# Nanobody replacements against a P27 family phage terminase small subunit

The target was a P27 family phage terminase small subunit from Lactobacillales, possibly just one domain of it. The site was a mostly helical surface mixing hydrophobic and charged side chains, with loops at its edges.

Target sequence: MAISLTKIKNTLLSKIDKEDSVEVEKVERYIYLVKLLRHLTDIVDKEGATTVTNNGPQKFTKPHPALVELSKINSQLIALEKTFNFRPVVKDKAKLAVLKNSDDDKRVSLV

Starting nanobody (VHH) sequence: QVQLVESGGGSVQAGGSLRLSCAASGYTFFEAVFGWFRQAPGKEREGVAALNILLAKTYYADSVKGRFTVSLDNAKNTVYLQMNSLKPEDTALYYCAATKDVLAPPFRPGAYDYWGQGTQVTVSA

Structure prediction before any mutation:
């Protein structure tokens, strides 16, 4: 079961101060990097993790160029995740899922 | 940090089914790879199934493919392992693990940063 980028984005948005535009921009950048990660992974899946280069009678196998970019994106995602100023998690209504609701009133104080 | 608590283990006869749950707490959003591992007495811990949320990919060991299914309930921060057609060879202590490294090899225990305490699954012949 794949999780949509929209669900990932909404989860991140629920954990930050939405009035803090710097945090919101970090969420947008995070989602952009995940989209790029997924796109490059699809390319590698289609083309294989290695390529064969011929020049005359010699065959030469090398890593797919996208593997380097995937590694860079992975590092950027890890670094960016560390920069988020997440609010403390208290009992919160899970986004709809909890479906019927356990209800918890509110939000946490930041102090 | 992340805390993982497994549940749902127990005893069943061969051919039966169990569903394991891995509840994650302290995890502020989903970006992770979750892995299910198992260890039988006298054996090394082995990867069973994994879910890479960011890549939207699932992975299964050959020995469980077609019988086990990993899934996610995002609202509950819980990963499940549905185990069908259980065999005595599936008897083991089952662990949930997690990492934020989206390129982690799914069945390498050393690639995972957080581990649960394990839940026992026993399948009698």
């Amino acid at each position: 079961m794949a999780i949509s980028l929209t669900k990932i984005k909404n989860t991140l948005l629920s954990k930050i101060d939405k009035e803090d535009s710097v945090e919101v921009e970090k969420v947008e950048r995070y989602i952009y990097l995940v989209k790029l990660l997924r796109h490059l992974t699809d390319i590698v899946d289609k083309e294989g993790a290695t390529t064969v280069t011929n020049n005359g009678p010699q065959k030469f196998t090398k890593p797919h160029p996208a593997l380097v970019e995937l590694s860079k994106i992975n590092s950027q995602l890890i670094a960016l995740e560390k920069t988020f100023n997440f609010r403390p998690v208290v009992k919160d209504k899970a986004k709809l899922a909890v479906l019927k609701n356990s209800d918890d009133d509110k939000r946490v104080s930041l102090v | 940090q992340v805390q993982l608590v497994e549940s749902g283990g127990g005893s069943v006869q061969a051919g039966g089914s169990l569903r394991l749950s891995c509840a994650a707490s302290g995890y502020t959003f989903f970006e992770a790879v979750f892995g299910w591992f198992r260890q039988a007495p006298g054996k090394e811990r082995e990867g069973v199934a994994a879910l890479n949320i960011l890549l939207a990919k699932t992975y299964y060991a050959d020995s469980v493919k077609g019988r086990f299914t990993v899934s996610l309930d995002n609202a509950k921060n819980t990963v499940y392992l549905q185990m069908n057609s259980l065999k005595p060879e599936d008897t083991a202590l089952y662990y949930c693990a997690a990492t934020k490294d989206v390129l982690a090899p799914p069945f390498r225990p050393g690639a995972y940063d957080y581990w649960g305490q394990g839940t026992q699954v026993t399948v009698s012949a």

Numbering is sequential along each chain and follows no antibody scheme. Every structure was a computer model, and every effect on binding was predicted from those models, not measured. Each trial was made on the current lead, initially the starting nanobody, and compared with it. All replacements were in the binder.

## Trial 1: F29->G, I53->T and L103->I

Binder F29 in CDR1 lay against target L12, Y30, E81 and F86. I53 in CDR2 touched target I3, and L103 in CDR3 touched target L70 and S71. The triple variant was predicted to bind more weakly and was dropped.

It could not be placed reliably on the target, so its contacts were unknown. Losing the broadly engaged phenyl ring was a plausible cause, but the three replacements could not be separated.

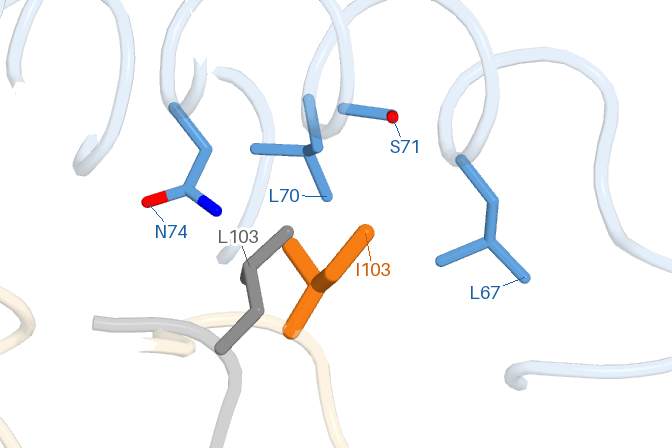
L103->I beside target L67, L70, S71 and N74, with the old side chain gray, the new one orange and target residues blue. These views use one predicted model apiece and draw its polar contacts as dashes; the text counts only contacts that most of the models share.

## Trial 2: E31->P

In CDR1, E31 hydrogen-bonded to target Y30 and pressed against both Y30 and the like-charged E81. With proline here, the nanobody was predicted to bind much more tightly, and it became the current lead.

P31 made no lasting target contact. The pose shifted: binder F29 reached target F84, binder L54 reached target Y30, and binder K100 lost its salt bridge to target E81. Relief of charge repulsion probably helped, and proline may also have steadied the loop.

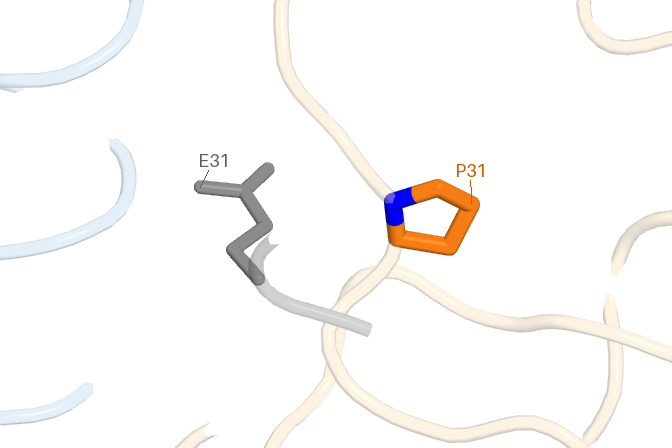
E31->P with the old binder laid onto the new pose, and no target residue close enough to draw.

## Trial 3: K57->R

In the current lead, K57 of CDR2 formed salt bridges with target D42 and D45. Arginine gave tighter predicted binding and was carried forward.

The partners stayed the same. Arginine's broad guanidinium group offers more hydrogen-bond donors than lysine's amine, which may have suited the neighboring carboxylates better.

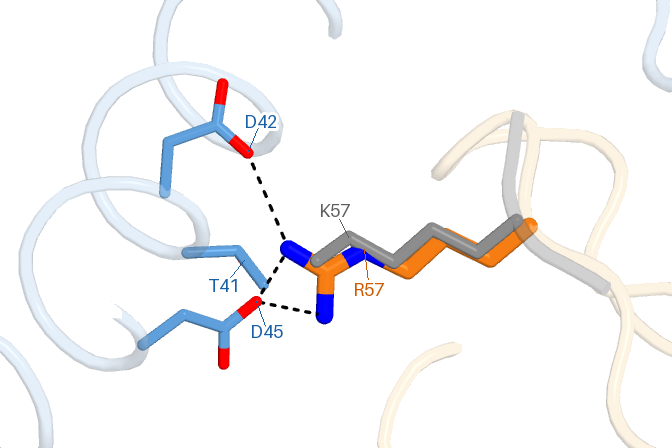
K57->R with target T41, D42 and D45.

## Trial 4: F30->M

F30 in CDR1 only grazed target I8, L12 and Y30. The methionine variant was predicted to bind more weakly, so F30 stayed.

M30 instead brushed L110 and V111 at the target's C-terminus. Such faint contacts explained little, though the ring may have helped shape CDR1.

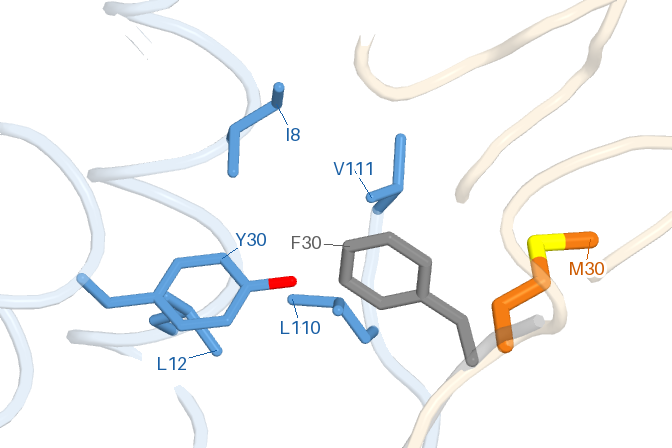
F30->M with target I8, L12, Y30, L110 and V111.

## Trial 5: R57->Y

Binder R57 paired with target D42 and D45. Predicted binding was weaker with tyrosine, and the current lead kept arginine.

In a shifted pose, Y57 hydrogen-bonded to both aspartates and leaned on target T41, while binder A56 met target A2. Neutral hydrogen bonds apparently could not substitute for a positive charge at this acidic patch.

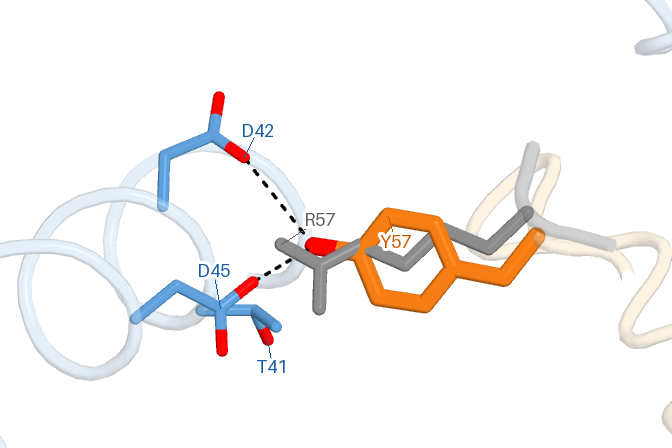
R57->Y with target T41, D42 and D45.

## Trial 6: F29->W, I53->Q and R57->K

Binder F29 nestled among target L12, Y30, E81, F84 and F86. I53 skimmed target I3, I8 and R38, and R57 bridged target D42 and D45. Together, the replacements were predicted to weaken binding, and none was kept.

W29 retained only E81, suggesting that the larger ring fitted poorly. Q53 made a backbone hydrogen bond with R38, and K57 paired with D45 alone. Lysine had already been less favorable in trial 3, so tryptophan could not take all the blame.

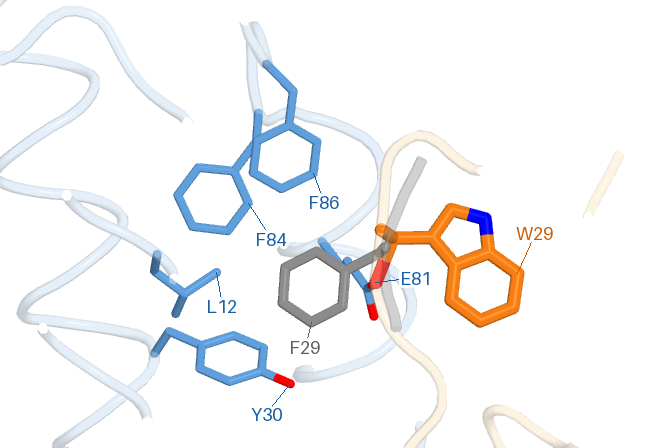
F29->W with target L12, Y30, E81, F84 and F86.

## Trial 7: L54->P, A56->G and V102->A

In CDR2, L54 rested on target Y30 and V34 and made a backbone hydrogen bond with R38, while A56 lightly touched target A2, I3 and R38. In CDR3, V102 contacted target L37 and N74, with a backbone hydrogen bond to the latter. This combination was predicted to bind more tightly and became the current lead.

P54 kept V34 and the R38 bond, G56 remained marginal, and A102 kept only the N74 bond. Binder L51 gained target I3 and binder I53 gained target I8, while framework L72 left I3. Smaller side chains may have let CDR2 settle differently, but no single replacement could be credited.

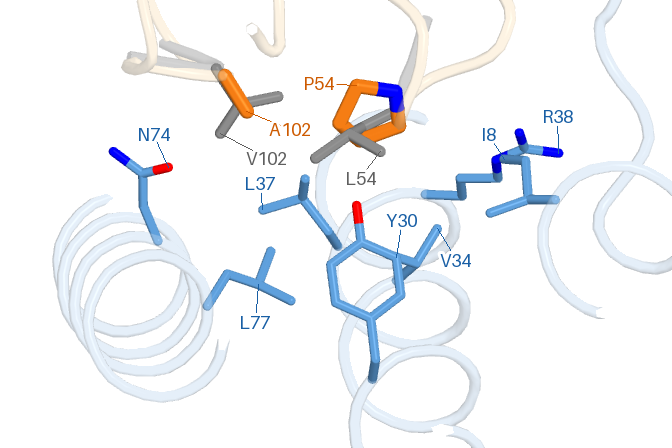
L54->P and V102->A with target I8, Y30, V34, L37, R38, N74 and L77.

## Trial 8: L103->Y

Binder L103 now sat against target L70 and N74. Tyrosine was predicted to bind far more weakly and was discarded.

Y103 touched L70 but no longer N74. The long, rigid phenol probably fitted this helix face less well than leucine did.

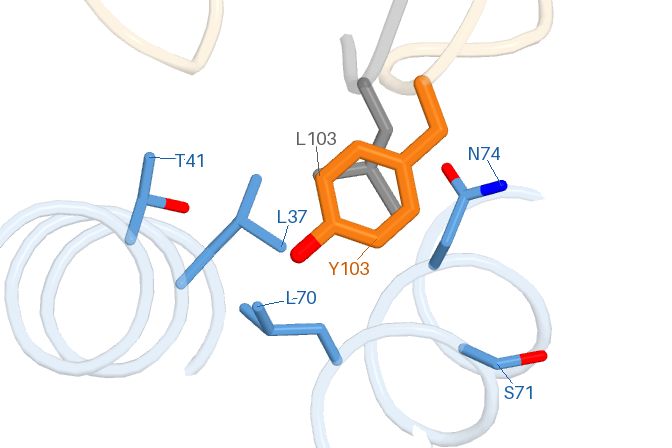
L103->Y with target L37, T41, L70, S71 and N74.

## Trial 9: P54->G

Binder P54 contacted target V34 and made a backbone hydrogen bond with R38. Glycine brought a large drop in predicted binding, so proline remained.

The hydrogen bond survived, but the V34 contact did not. Binder F29 also lost target F84 and binder L55 lost target R38, although binder F30 gained target I8. Both leucine and proline had covered V34, whereas glycine offered no side chain and probably loosened the loop.

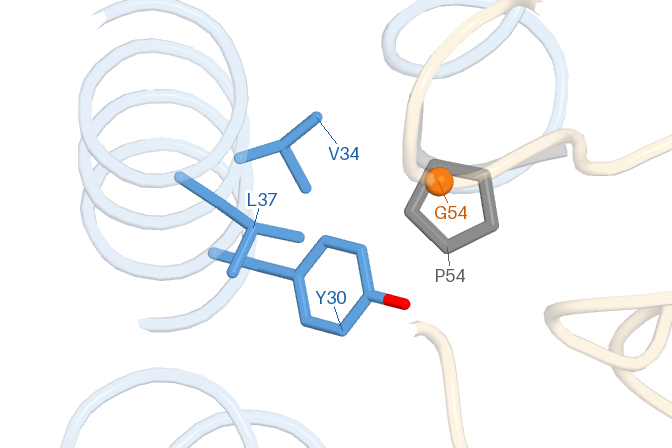
P54->G with target Y30, V34 and L37.

## Trial 10: I53->Q

Binder I53 lay on target I3 and I8. Tried alone, glutamine was predicted to bind more weakly, leaving the current lead unchanged.

Q53 kept I3 and added a backbone hydrogen bond with target R38, and binder L72 returned to I3, but the I8 contact disappeared. A polar amide was likely a poorer partner for these isoleucines.

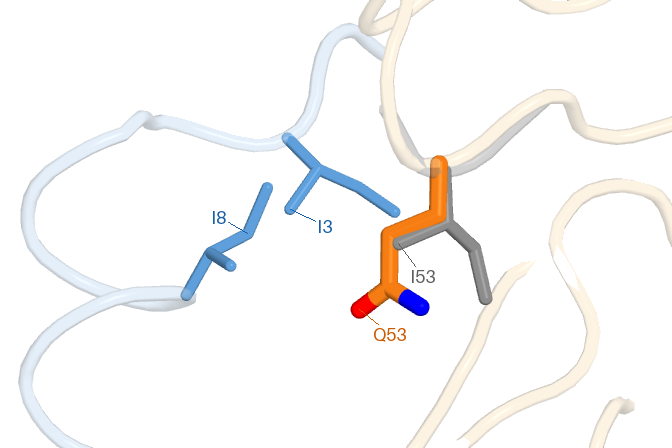
I53->Q with target I3 and I8.

## Trial 11: D101->I

D101 in CDR3 hydrogen-bonded to target N74. The isoleucine variant was predicted to bind much more weakly and was set aside.

I101 only brushed target N74 and I78. Its hydrocarbon side chain could not accept a hydrogen bond and gained little packing in exchange, which probably accounted for the loss.

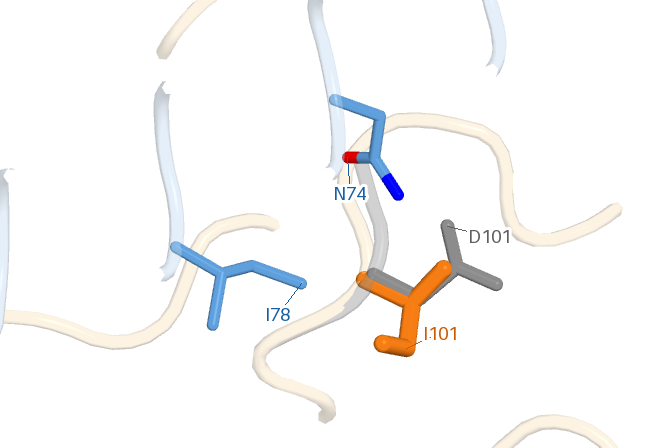
D101->I with target N74 and I78.

## Trial 12: G56->L

Binder G56 made only glancing contact with target M1, A2, I3 and R38. Predicted binding became far weaker with leucine, and glycine was retained.

L56 pressed on I3 and R38, and binder L72 also met I3, so added contact was no guarantee of improvement. Leucine may have crowded the turn or disfavored a backbone shape open to glycine.

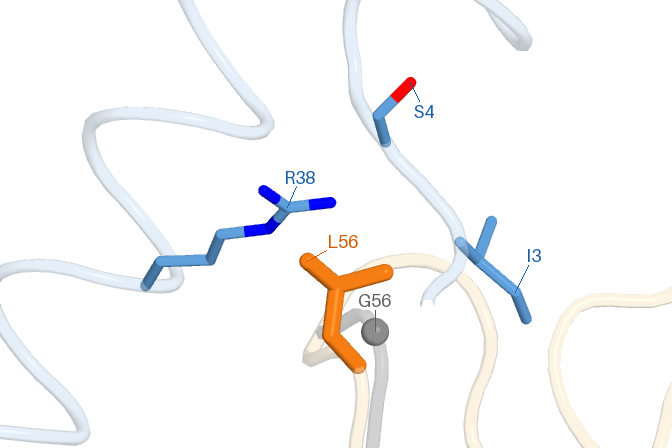
G56->L with target I3, S4 and R38.

## Trial 13: F30->M, T99->I and A111->S

Binder F30 was at the fringe of target I8, L12 and Y30, while T99 and A111 in CDR3 had no persistent target partners. The variant was predicted to bind more weakly and was not adopted.

None of the new side chains engaged the target steadily, and binder A102 lost its backbone hydrogen bond with target N74, hinting at an indirect effect on CDR3. F30->M had been unfavorable alone, so the other two replacements remained unresolved.

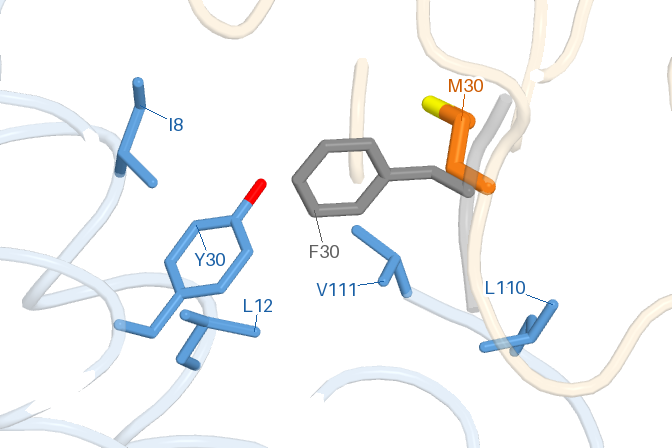
F30->M with target I8, L12, Y30, L110 and V111.

## Trial 14: L51->R

L51 in CDR2 rested against target I3. With arginine, the nanobody was predicted to bind much more weakly, so leucine stayed.

R51 still touched I3, but the pose moved. A long, charged side chain with no salt-bridge partner on the target was probably hard to accommodate beside this hydrophobic residue.

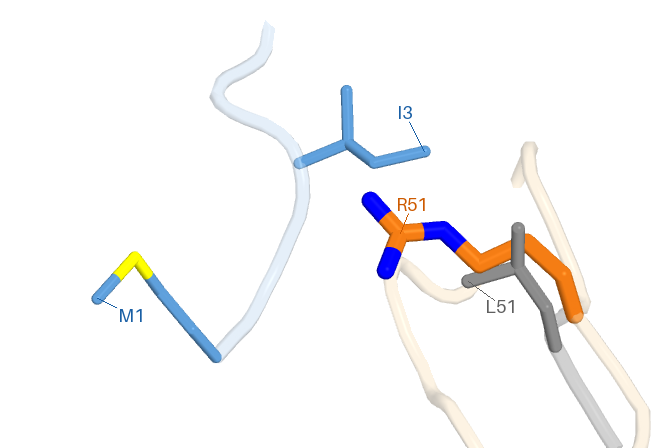
L51->R with target M1 and I3.

## Trial 15: T28->N, L55->F and T58->L

T28 in CDR1 grazed target F86. In CDR2, L55 spanned target L37, R38 and T41, and T58 grazed target M1. Far weaker binding was predicted for this set, and it was dropped.

N28 and L58 made firmer contact with their partners, but F55 kept only L37. Binder F30 gained target T11 and binder L103 gained target S71, while binder F29, L51 and P54 lost target F84, I3 and V34, respectively. The bulkier F55 may have displaced CDR2, though it was never tried alone.

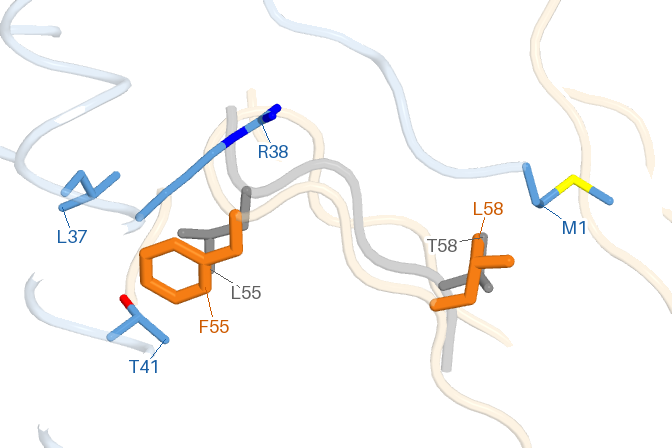
L55->F and T58->L with target M1, L37, R38 and T41.

## Trial 16: G56->P

Binder G56 sat loosely beside target M1, A2, I3 and R38. Proline was predicted to weaken binding greatly and was rejected.

P56 touched A2 in a shifted pose. Binder L55 gained a backbone hydrogen bond with R38, and binder L72 took over from L51 at I3. As with leucine, the turn seemed to tolerate bulk or restricted backbone angles poorly.

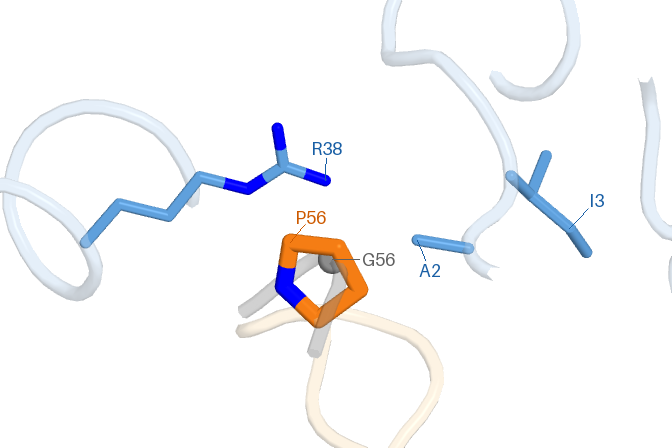
G56->P with target A2, I3 and R38.

## The best design and what this target wants

The best design came from trial 7 and carried E31->P, L54->P, A56->G, K57->R and V102->A. It was predicted to bind much more tightly than the starting nanobody, with a confidently modelled interface.

Final sequence: QVQLVESGGGSVQAGGSLRLSCAASGYTFFPAVFGWFRQAPGKEREGVAALNIPLGRTYYADSVKGRFTVSLDNAKNTVYLQMNSLKPEDTALYYCAATKDALAPPFRPGAYDYWGQGTQVTVSA

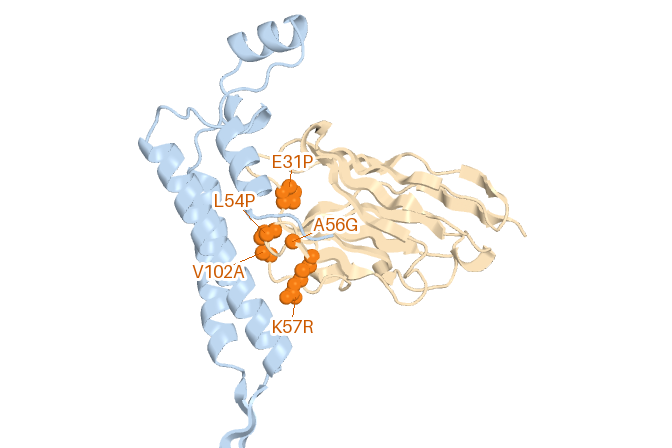
The whole final complex, with the target pale blue, the binder pale orange and side chains that differ from the start as orange spheres.

The predictions favored closely fitted hydrophobic side chains across most of the site. Binder L51 and I53 covered target I3, with I53 also reaching I8. Binder P54 covered target V34, and binder L103 lay on target L70 and N74. Binder F29 filled the patch of target L12, Y30, E81, F84 and F86, and binder L55 spanned target L37, R38 and T41, although these two were only replaced in combinations.

The favored polar contacts were specific: arginine at binder 57 for target D42 and D45, a hydrogen-bonding aspartate at binder 101 for target N74, and backbone hydrogen bonds from binder 54 and 102 to target R38 and N74, respectively. The binder's own framework N74 also hydrogen-bonded to target T11, an untested contact.

Away from close contact, the predictions preferred proline over glutamate at binder 31, where the acid had faced target E81, along with phenylalanine at 30 and a very small residue at 56. They argued against arginine at 51, glutamine at 53, glycine at 54, leucine or proline at 56, isoleucine at 101, and tyrosine at 57 or 103.